Tuning a helical minibinder against a MADF domain protein

The target is a MADF domain-containing protein from Cucujiformia, a large group of beetles, and the sequence used here may be just one domain of it. The binding site spans several helices and their neighboring loops, where lysines and arginines mix with acidic and hydrophobic side chains.

Target sequence: MSFLFTEKLIELVKKYPILYDLGNPDYKNIRKRDKIWDQIGAELNESGEEVKKRWKNLRDSYAKYLKCIKTKTGQSAKKNYSKWQWASLMEPFKPFLAFAKTDSNITGQWSC

The binder has 84 residues and meets the site with two helices.

Starting sequence: SEDEDDALIESIKDSFFDLLVSRISRISARVAAVAASSGSEEVNAAEDKAIEQISGLLNRHDDFTDMLDKLLNEVDERKARRAQ

In silico complex, binder last:
């Protein structure tokens, strides 16, 4: 899967808070969410089901990445996760995966 | 009745969503409690655990709603055939 496909998928998901924001009043609306997945799929020349699956995989990978950058253990762990190419593009989704955000969570200090 | 079935399905969806929100809220409160009483290593460990737990809850909710959507489509198709 090309870099441009994944980049475009991430940008499209950002446009639709219904897909990631539990505060969205339509988050539980299965039919509305599926229509939006179908629209994203059509734009990327894939099924809505396939793009939903790829987004779930990206979300899982980002969760693993976030755990990597919070641990102060082992240089090999940092080295492995500092090369994850989607980290910058996925950063806007961080608040929706890590509800413990505080003023002490200053972004940009870590290279992971 | 069909209207009562639709209302029941919506109530089930609301209950699973409320459960998801409640579980995430409890995880966040647990992290906040650790942050108030512990050093940075304990806070980082609690945050890592919370991220894992929240990701798992989101995946389970997505799997549930995908399954429910398939059932609702089957019900709608049967209603449409009977109306013809």
């Amino acid at each position: 899967m090309s870099f441009l496909f994944t980049e475009k998928l991430i940008e499209l998901v950002k446009k639709y808070p219904i897909l990631y924001d539990l505060g969205n009043p339509d988050y539980k609306n299965i039919r509305k969410r599926d229509k939006i997945w179908d629209q994203i799929g059509a734009e990327l020349n894939e099924s809505g089901e396939e793009v939903k699956k790829r987004w779930k995989n990206l979300r899982d990978s980002y969760a693993k990445y976030l755990k990597c950058i919070k641990t102060k253990t082992g240089q090999s762990a940092k080295k492995n996760y500092s090369k994850w190419q989607w980290a910058s593009l996925m950063e806007p989704f961080k608040p929706f995966l890590a509800f413990a955000k505080t003023d002490s969570n200053i972004t940009g200090q870590w290279s992971c | 009745s069909e209207d009562e079935d639709d209302a029941l399905i919506e109530s089930i969806k609301d209950s699973f969503f409320d459960l998801l929100v409640s579980r995430i809220s409890r995880i966040s409160a647990r992290v906040a409690a650790v942050a108030a009483s512990s050093g940075s290593e304990e806070v980082n460990a609690a945050e890592d655990k919370a991220i894992e737990q929240i990701s798992g809850l989101l995946n389970r909710h997505d799997d549930f709603t995908d399954m429910l959507d398939k059932l609702l489509n089957e019900v709608d198709e049967r209603k449409a055939r009977r109306a013809q």

All structures and binding effects here come from evaluating modelled interfaces, and none is measured. Each round mutates the best binder so far, called the parent sequence, and mutations carry forward only when the variant is predicted to beat it.

Round 1 changes I to W at position 51, in the second helix, where isoleucine nestles against the target's A63, L66 and A98. This leaves the design a weaker predicted binder. The variant cannot be placed reliably on the target, but tryptophan is plausibly too bulky for this hydrophobic patch.

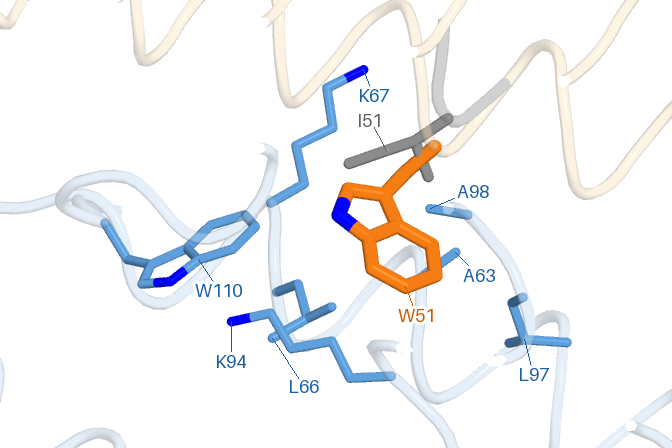
I to W at position 51, with the old side chain gray, the new one orange and target residues, including A63, L66 and A98, blue. Here and below, any dashes link polar atoms that lie close in one sampled model; the text counts only contacts that most of the models share.

Round 2 makes two mutations in the first helix, D to T at position 14 and F to E at position 17. D14 forms a salt bridge with the target's K28, and F17 lies against the target's L22, Y27 and K28. The variant's affinity is estimated to be far lower than the parent's. No dependable structure emerges, and losing the salt bridge, the ring or both could be responsible.

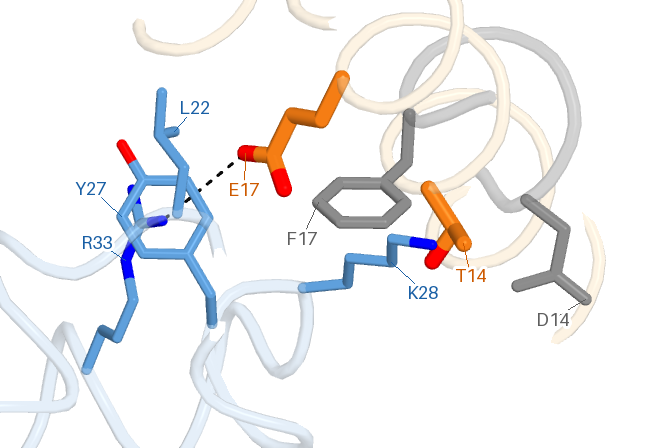
D to T at position 14 and F to E at position 17, with target L22, Y27, K28 and R33.

Round 3 changes N to G at position 59 and D to N at position 76, both in the second helix. N59 hydrogen bonds to the target's R59, while D76 pairs with the target's R31. What the mutations produce is much weaker predicted binding, with no trustworthy placement. Glycine removes a hydrogen-bonding side chain and may loosen the helix, though the lost charge could also contribute.

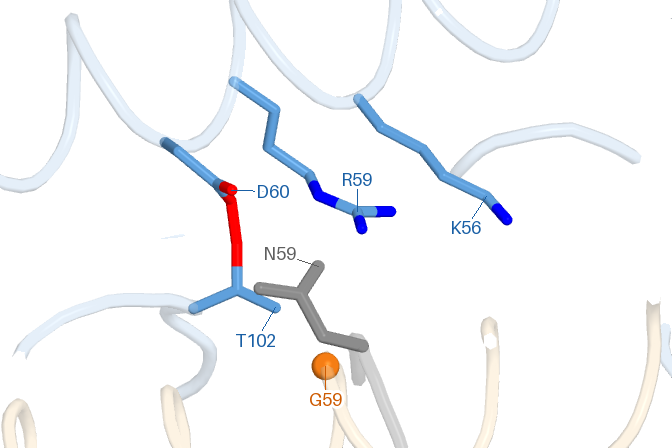
N to G at position 59, with target K56, R59 and D60.

Round 4 tries L to V at position 72, a second-helix residue that just grazes the target's R31. With this mutation, predicted affinity slips. Valine grazes the same residue, so the contacts offer no explanation, although its lower preference for helices might.

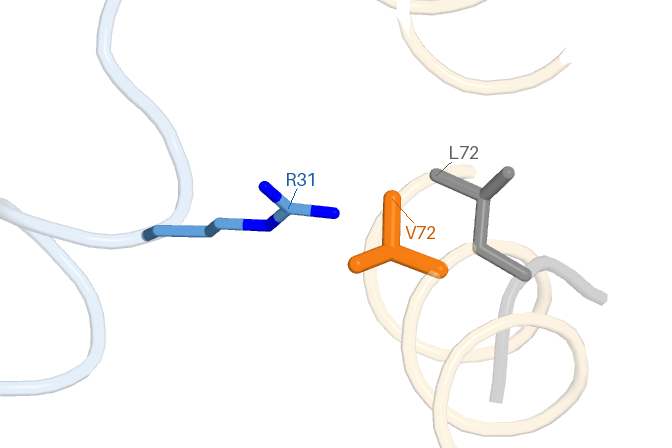
L to V at position 72, with target R31.

Round 5 combines L to F at position 58 with N to E at position 73. In the second helix, L58 rests on the target's R59, and N73 has no consistent partner. This binder is predicted to underperform the parent sequence. Its placement is uncertain, and neither mutation can be singled out.

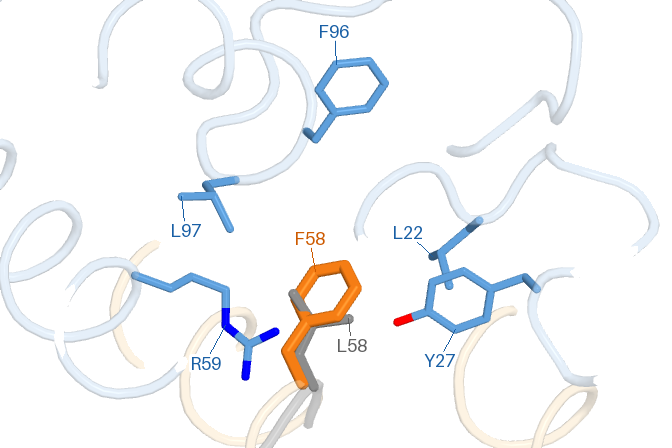
L to F at position 58, with target L22, Y27, R59, F96 and L97.

Round 6 changes F to S at position 17, replacing the ring that meets the target's L22, Y27 and K28. The computed outcome is strongly negative for binding. There is no reliable structure to inspect, but serine may be too small to cover this target loop.

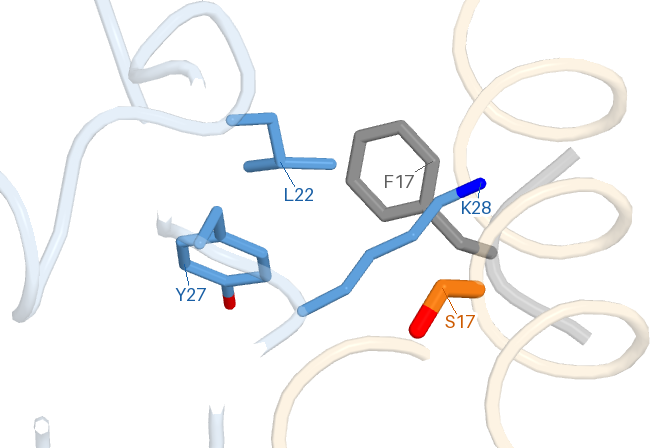
F to S at position 17, with target L22, Y27 and K28.

Round 7 changes S to N at position 55, in the second helix, where serine hardly reaches the target's D60 and A63. This leaves the design a stronger predicted binder, and it becomes the parent sequence. Asparagine hydrogen bonds to the target's R59 and D60 and sits against its A63 and L97. The longer side chain probably closes a gap, with an amide that can both donate and accept hydrogen bonds.

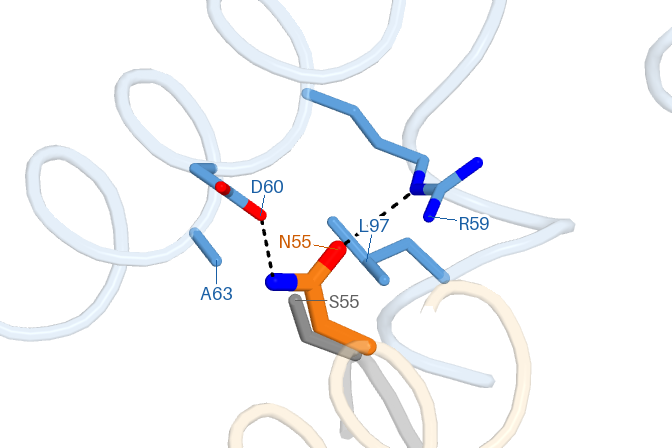
S to N at position 55, with target R59, D60, A63 and L97.

Round 8 tries N to V at position 59. In this parent, N59 touches the target's K56 and hydrogen bonds to its R59 and D60. Affinity is estimated to be far below the parent's, and no convincing bound arrangement appears. Valine, like glycine earlier, cannot make side-chain hydrogen bonds, which suggests that the amide matters here.

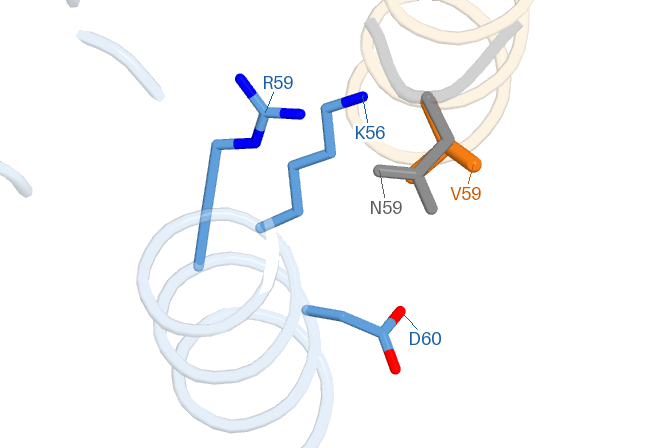
N to V at position 59, with target K56, R59 and D60.

Round 9 pairs F to H at position 17 with I to V at position 24, both in the first helix. F17 leans on the target's Y27 and K28, while I24 brushes the target's L22 and F99. The predicted result is essentially unaltered binding, so the parent stays. Histidine keeps the ring's contacts, valine still brushes the target's L22, and the binder's L58 now meets that leucine too. One modest flat ring can apparently stand in for another.

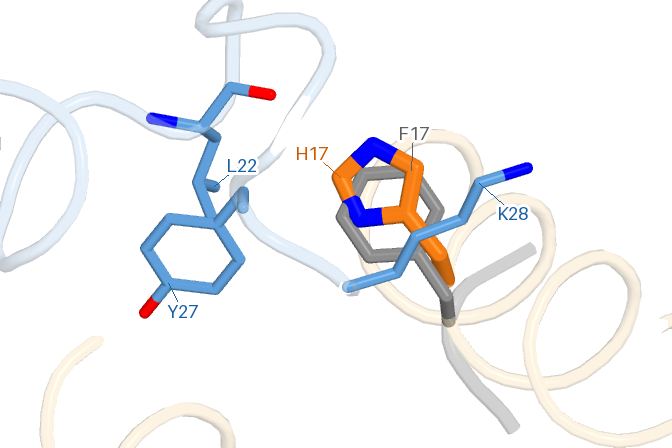
F to H at position 17, with target L22, Y27 and K28.

Round 10 makes D to Y at positions 48 and 76 of the second helix. D48 lies against the target's K67, and D76 forms a salt bridge with the target's R31. Predicted affinity is preserved, and neither mutation is kept. Y48 spreads over the target's L66, K67 and K70, while Y76 finds no lasting partner. A gain may offset a loss, or both may matter little.

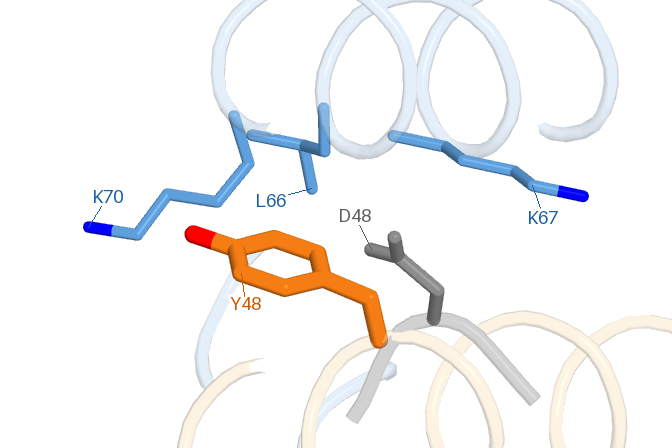
D to Y at position 48, with target L66, K67 and K70.

Round 11 changes F to W at position 17, against the target's Y27 and K28. This binder is expected to underperform the parent sequence. Tryptophan reaches the same residues, but the binder shifts on the target, suggesting that the larger ring fits only at a cost.

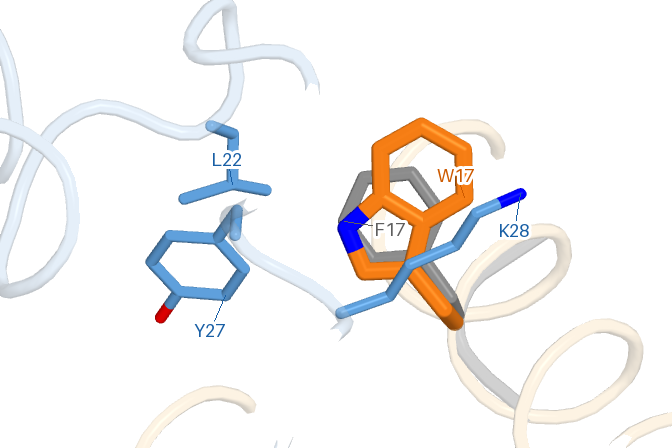
F to W at position 17, with target L22, Y27 and K28.

Round 12 changes K to N at position 13 and S to R at position 28, in the first helix. K13 contacts the target's K28 and I30, and S28 contacts the target's F99. The computed outcome is strongly positive for binding, and both mutations join the parent sequence. N13 hydrogen bonds to the backbone of the target's K28, and R28 to the backbone of the target's P95, while contact with its I30 and F99 persists. These bonds may anchor the helix, and removing a lysine near a target lysine may ease repulsion, but the credit cannot be divided.

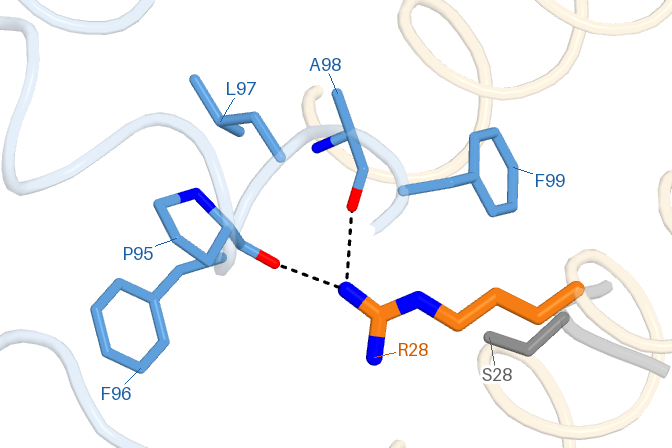
S to R at position 28, with target P95 through F99.

Round 13 combines D to Y at position 6, in the first helix, with D to S at position 69, in the second. D6 skims the target's R31, while D69 touches the target's I30 and sits near its negatively charged D34. Predicted affinity climbs, and both mutations carry forward. Y6 remains peripheral, whereas S69 hydrogen bonds to the target's D34. Trading repulsion for a hydrogen bond is the likelier explanation, though neither mutation is tested alone.

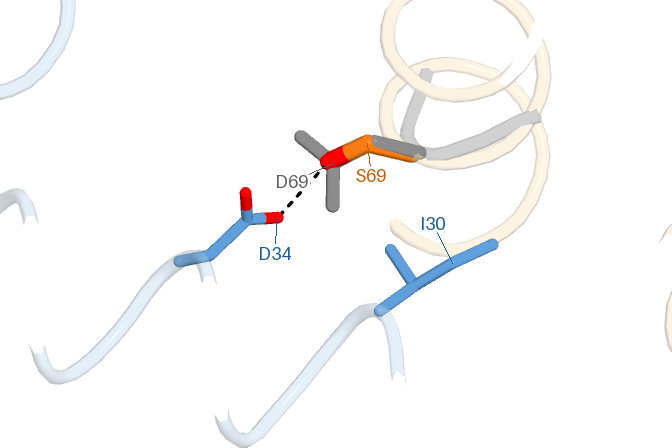
D to S at position 69, with target I30 and D34.

Round 14 makes D to A at position 48 and H to R at position 61, both in the second helix. D48 now meets the target's K67 and T71, and H61 lightly touches the target's Y27. The binder is predicted to match the parent sequence, which stays. Alanine retains contact with the target's K67, and arginine only skims its Y27 and K28, so neither original side chain seems essential.

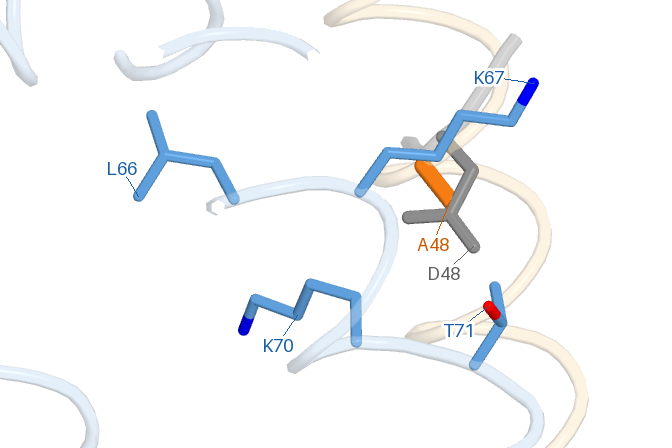
D to A at position 48, with target L66, K67, K70 and T71.

Round 15 changes F to N at position 17 and D to W at position 66. F17 covers the target's Y27 and K28, and D66, in the second helix, pairs with the target's K52. The computed outcome is flat for binding, and the parent stays. N17 touches the target's K28, W66 hydrogen bonds to the target's E49, and the binder's D62 loses its salt bridge to the target's R33. A ring at position 17 thus seems dispensable here, perhaps because asparagine covers more than serine, or because W66 or the inherited mutations compensate.

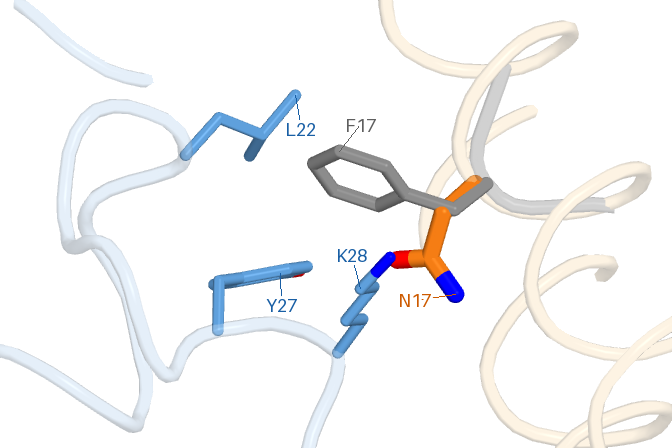
F to N at position 17, with target L22, Y27 and K28.

Round 16 pairs E to F at position 47 with L to V at position 68, in the second helix. E47 forms a salt bridge with the target's K70 and touches its F99, while L68 rests on its I30. The mutations produce little change in predicted binding and are dropped. F47 lies against the target's F99, I106 and W110, the binder's I51 also reaches that tryptophan, and V68 keeps leucine's partner. New hydrophobic contact may balance the lost salt bridge.

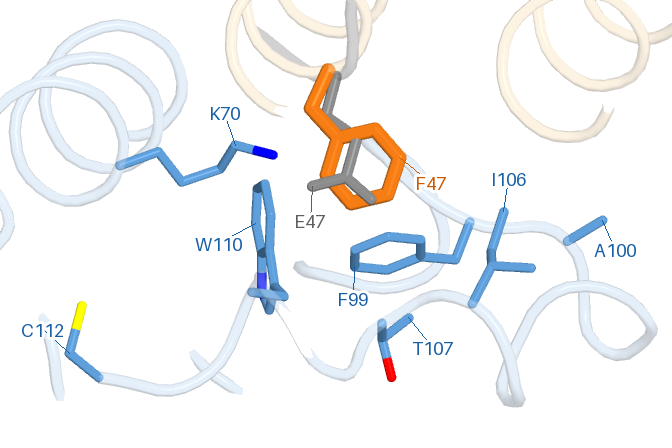
E to F at position 47, with target residues including K70, F99, I106 and W110.

Round 17 makes N to S at position 55, restoring the starting residue where asparagine engages the target's R59, D60, A63 and L97. Predicted affinity is preserved, and the parent keeps N55. Serine again scarcely reaches the target's D60 and A63, while the target's K56 trades contact with the binder's N59 for its D62 and D66. That rearrangement, or the other inherited mutations, may explain why asparagine matters less than in round 7.

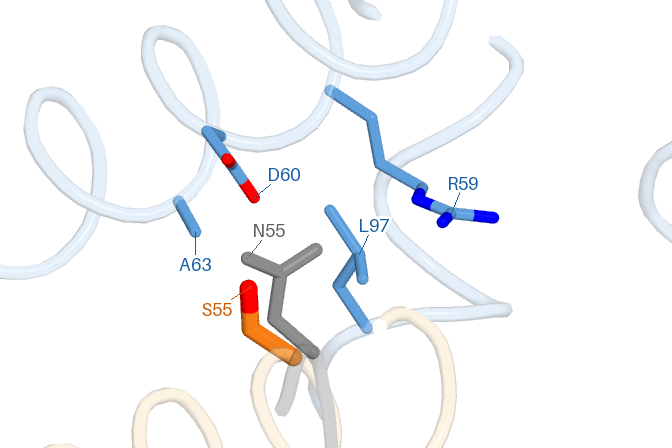
N to S at position 55, with target R59, D60, A63 and L97.

Round 18 combines E to D at position 52 with L to F at position 58. Along the second helix, E52 pairs with the target's K67 and L58 rests on the target's R59. The variant is computed to be level with the parent and is not kept. D52 holds the salt bridge, F58 adds contact with the target's L22, and the binder's D48 gains a salt bridge to the target's K70. Phenylalanine seems tolerable here, so round 5 may reflect its companion mutation or the earlier parent.

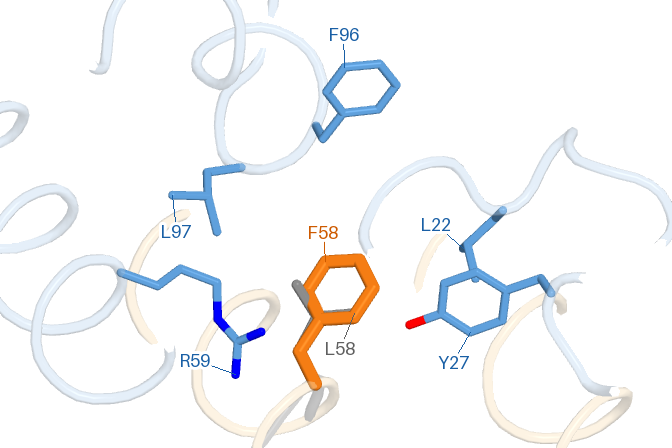
L to F at position 58, with target L22, Y27, R59, F96 and L97.

The best design overall comes from round 13. It carries Y6, N13, R28, N55 and S69, has a confidently modelled interface, and is predicted to bind far better than the starting sequence.

Final sequence: SEDEDYALIESINDSFFDLLVSRISRIRARVAAVAASSGSEEVNAAEDKAIEQINGLLNRHDDFTDMLSKLLNEVDERKARRAQ

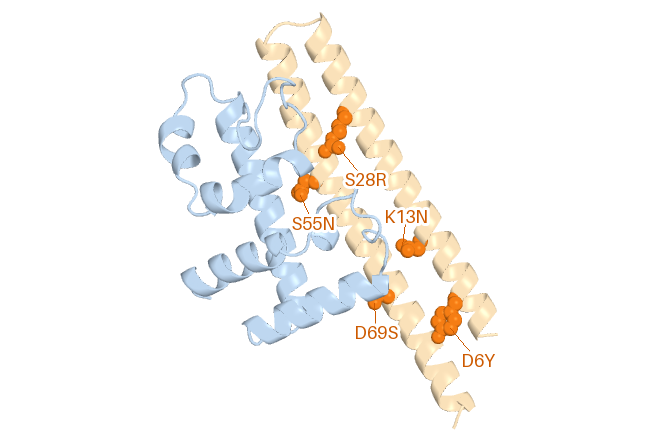
The final complex, with the target pale blue, the binder pale orange and side chains that differ from the start as orange spheres.

Against this target, the predictions favor well-placed hydrogen bonds around compact hydrophobic contacts. On the binder's first helix, they favor N13 and R28 together, reaching the target's backbone at K28 and P95. Binder position 17 suits phenylalanine, with histidine or asparagine tolerated in the combinations tried. On the second helix, they favor I51 against the target's A63, L66 and A98, leucine at position 72, and the amide of N59 facing the target's R59 and D60, with N55 helping in some backgrounds. A small, neutral hydrogen-bonding residue at position 69 appears to suit the target's D34.

The binder's acidic residues at 14, 47, 52, 62, 66 and 76 complement the target's lysines and arginines, though several can be exchanged in paired mutations without predicted loss. The predictions argue against tryptophan at binder positions 17 and 51, serine at 17, and valine at 59 or 72. Less certainly, they also disfavor glutamate at 17, glycine at 59 and a negative charge beside the target's D34.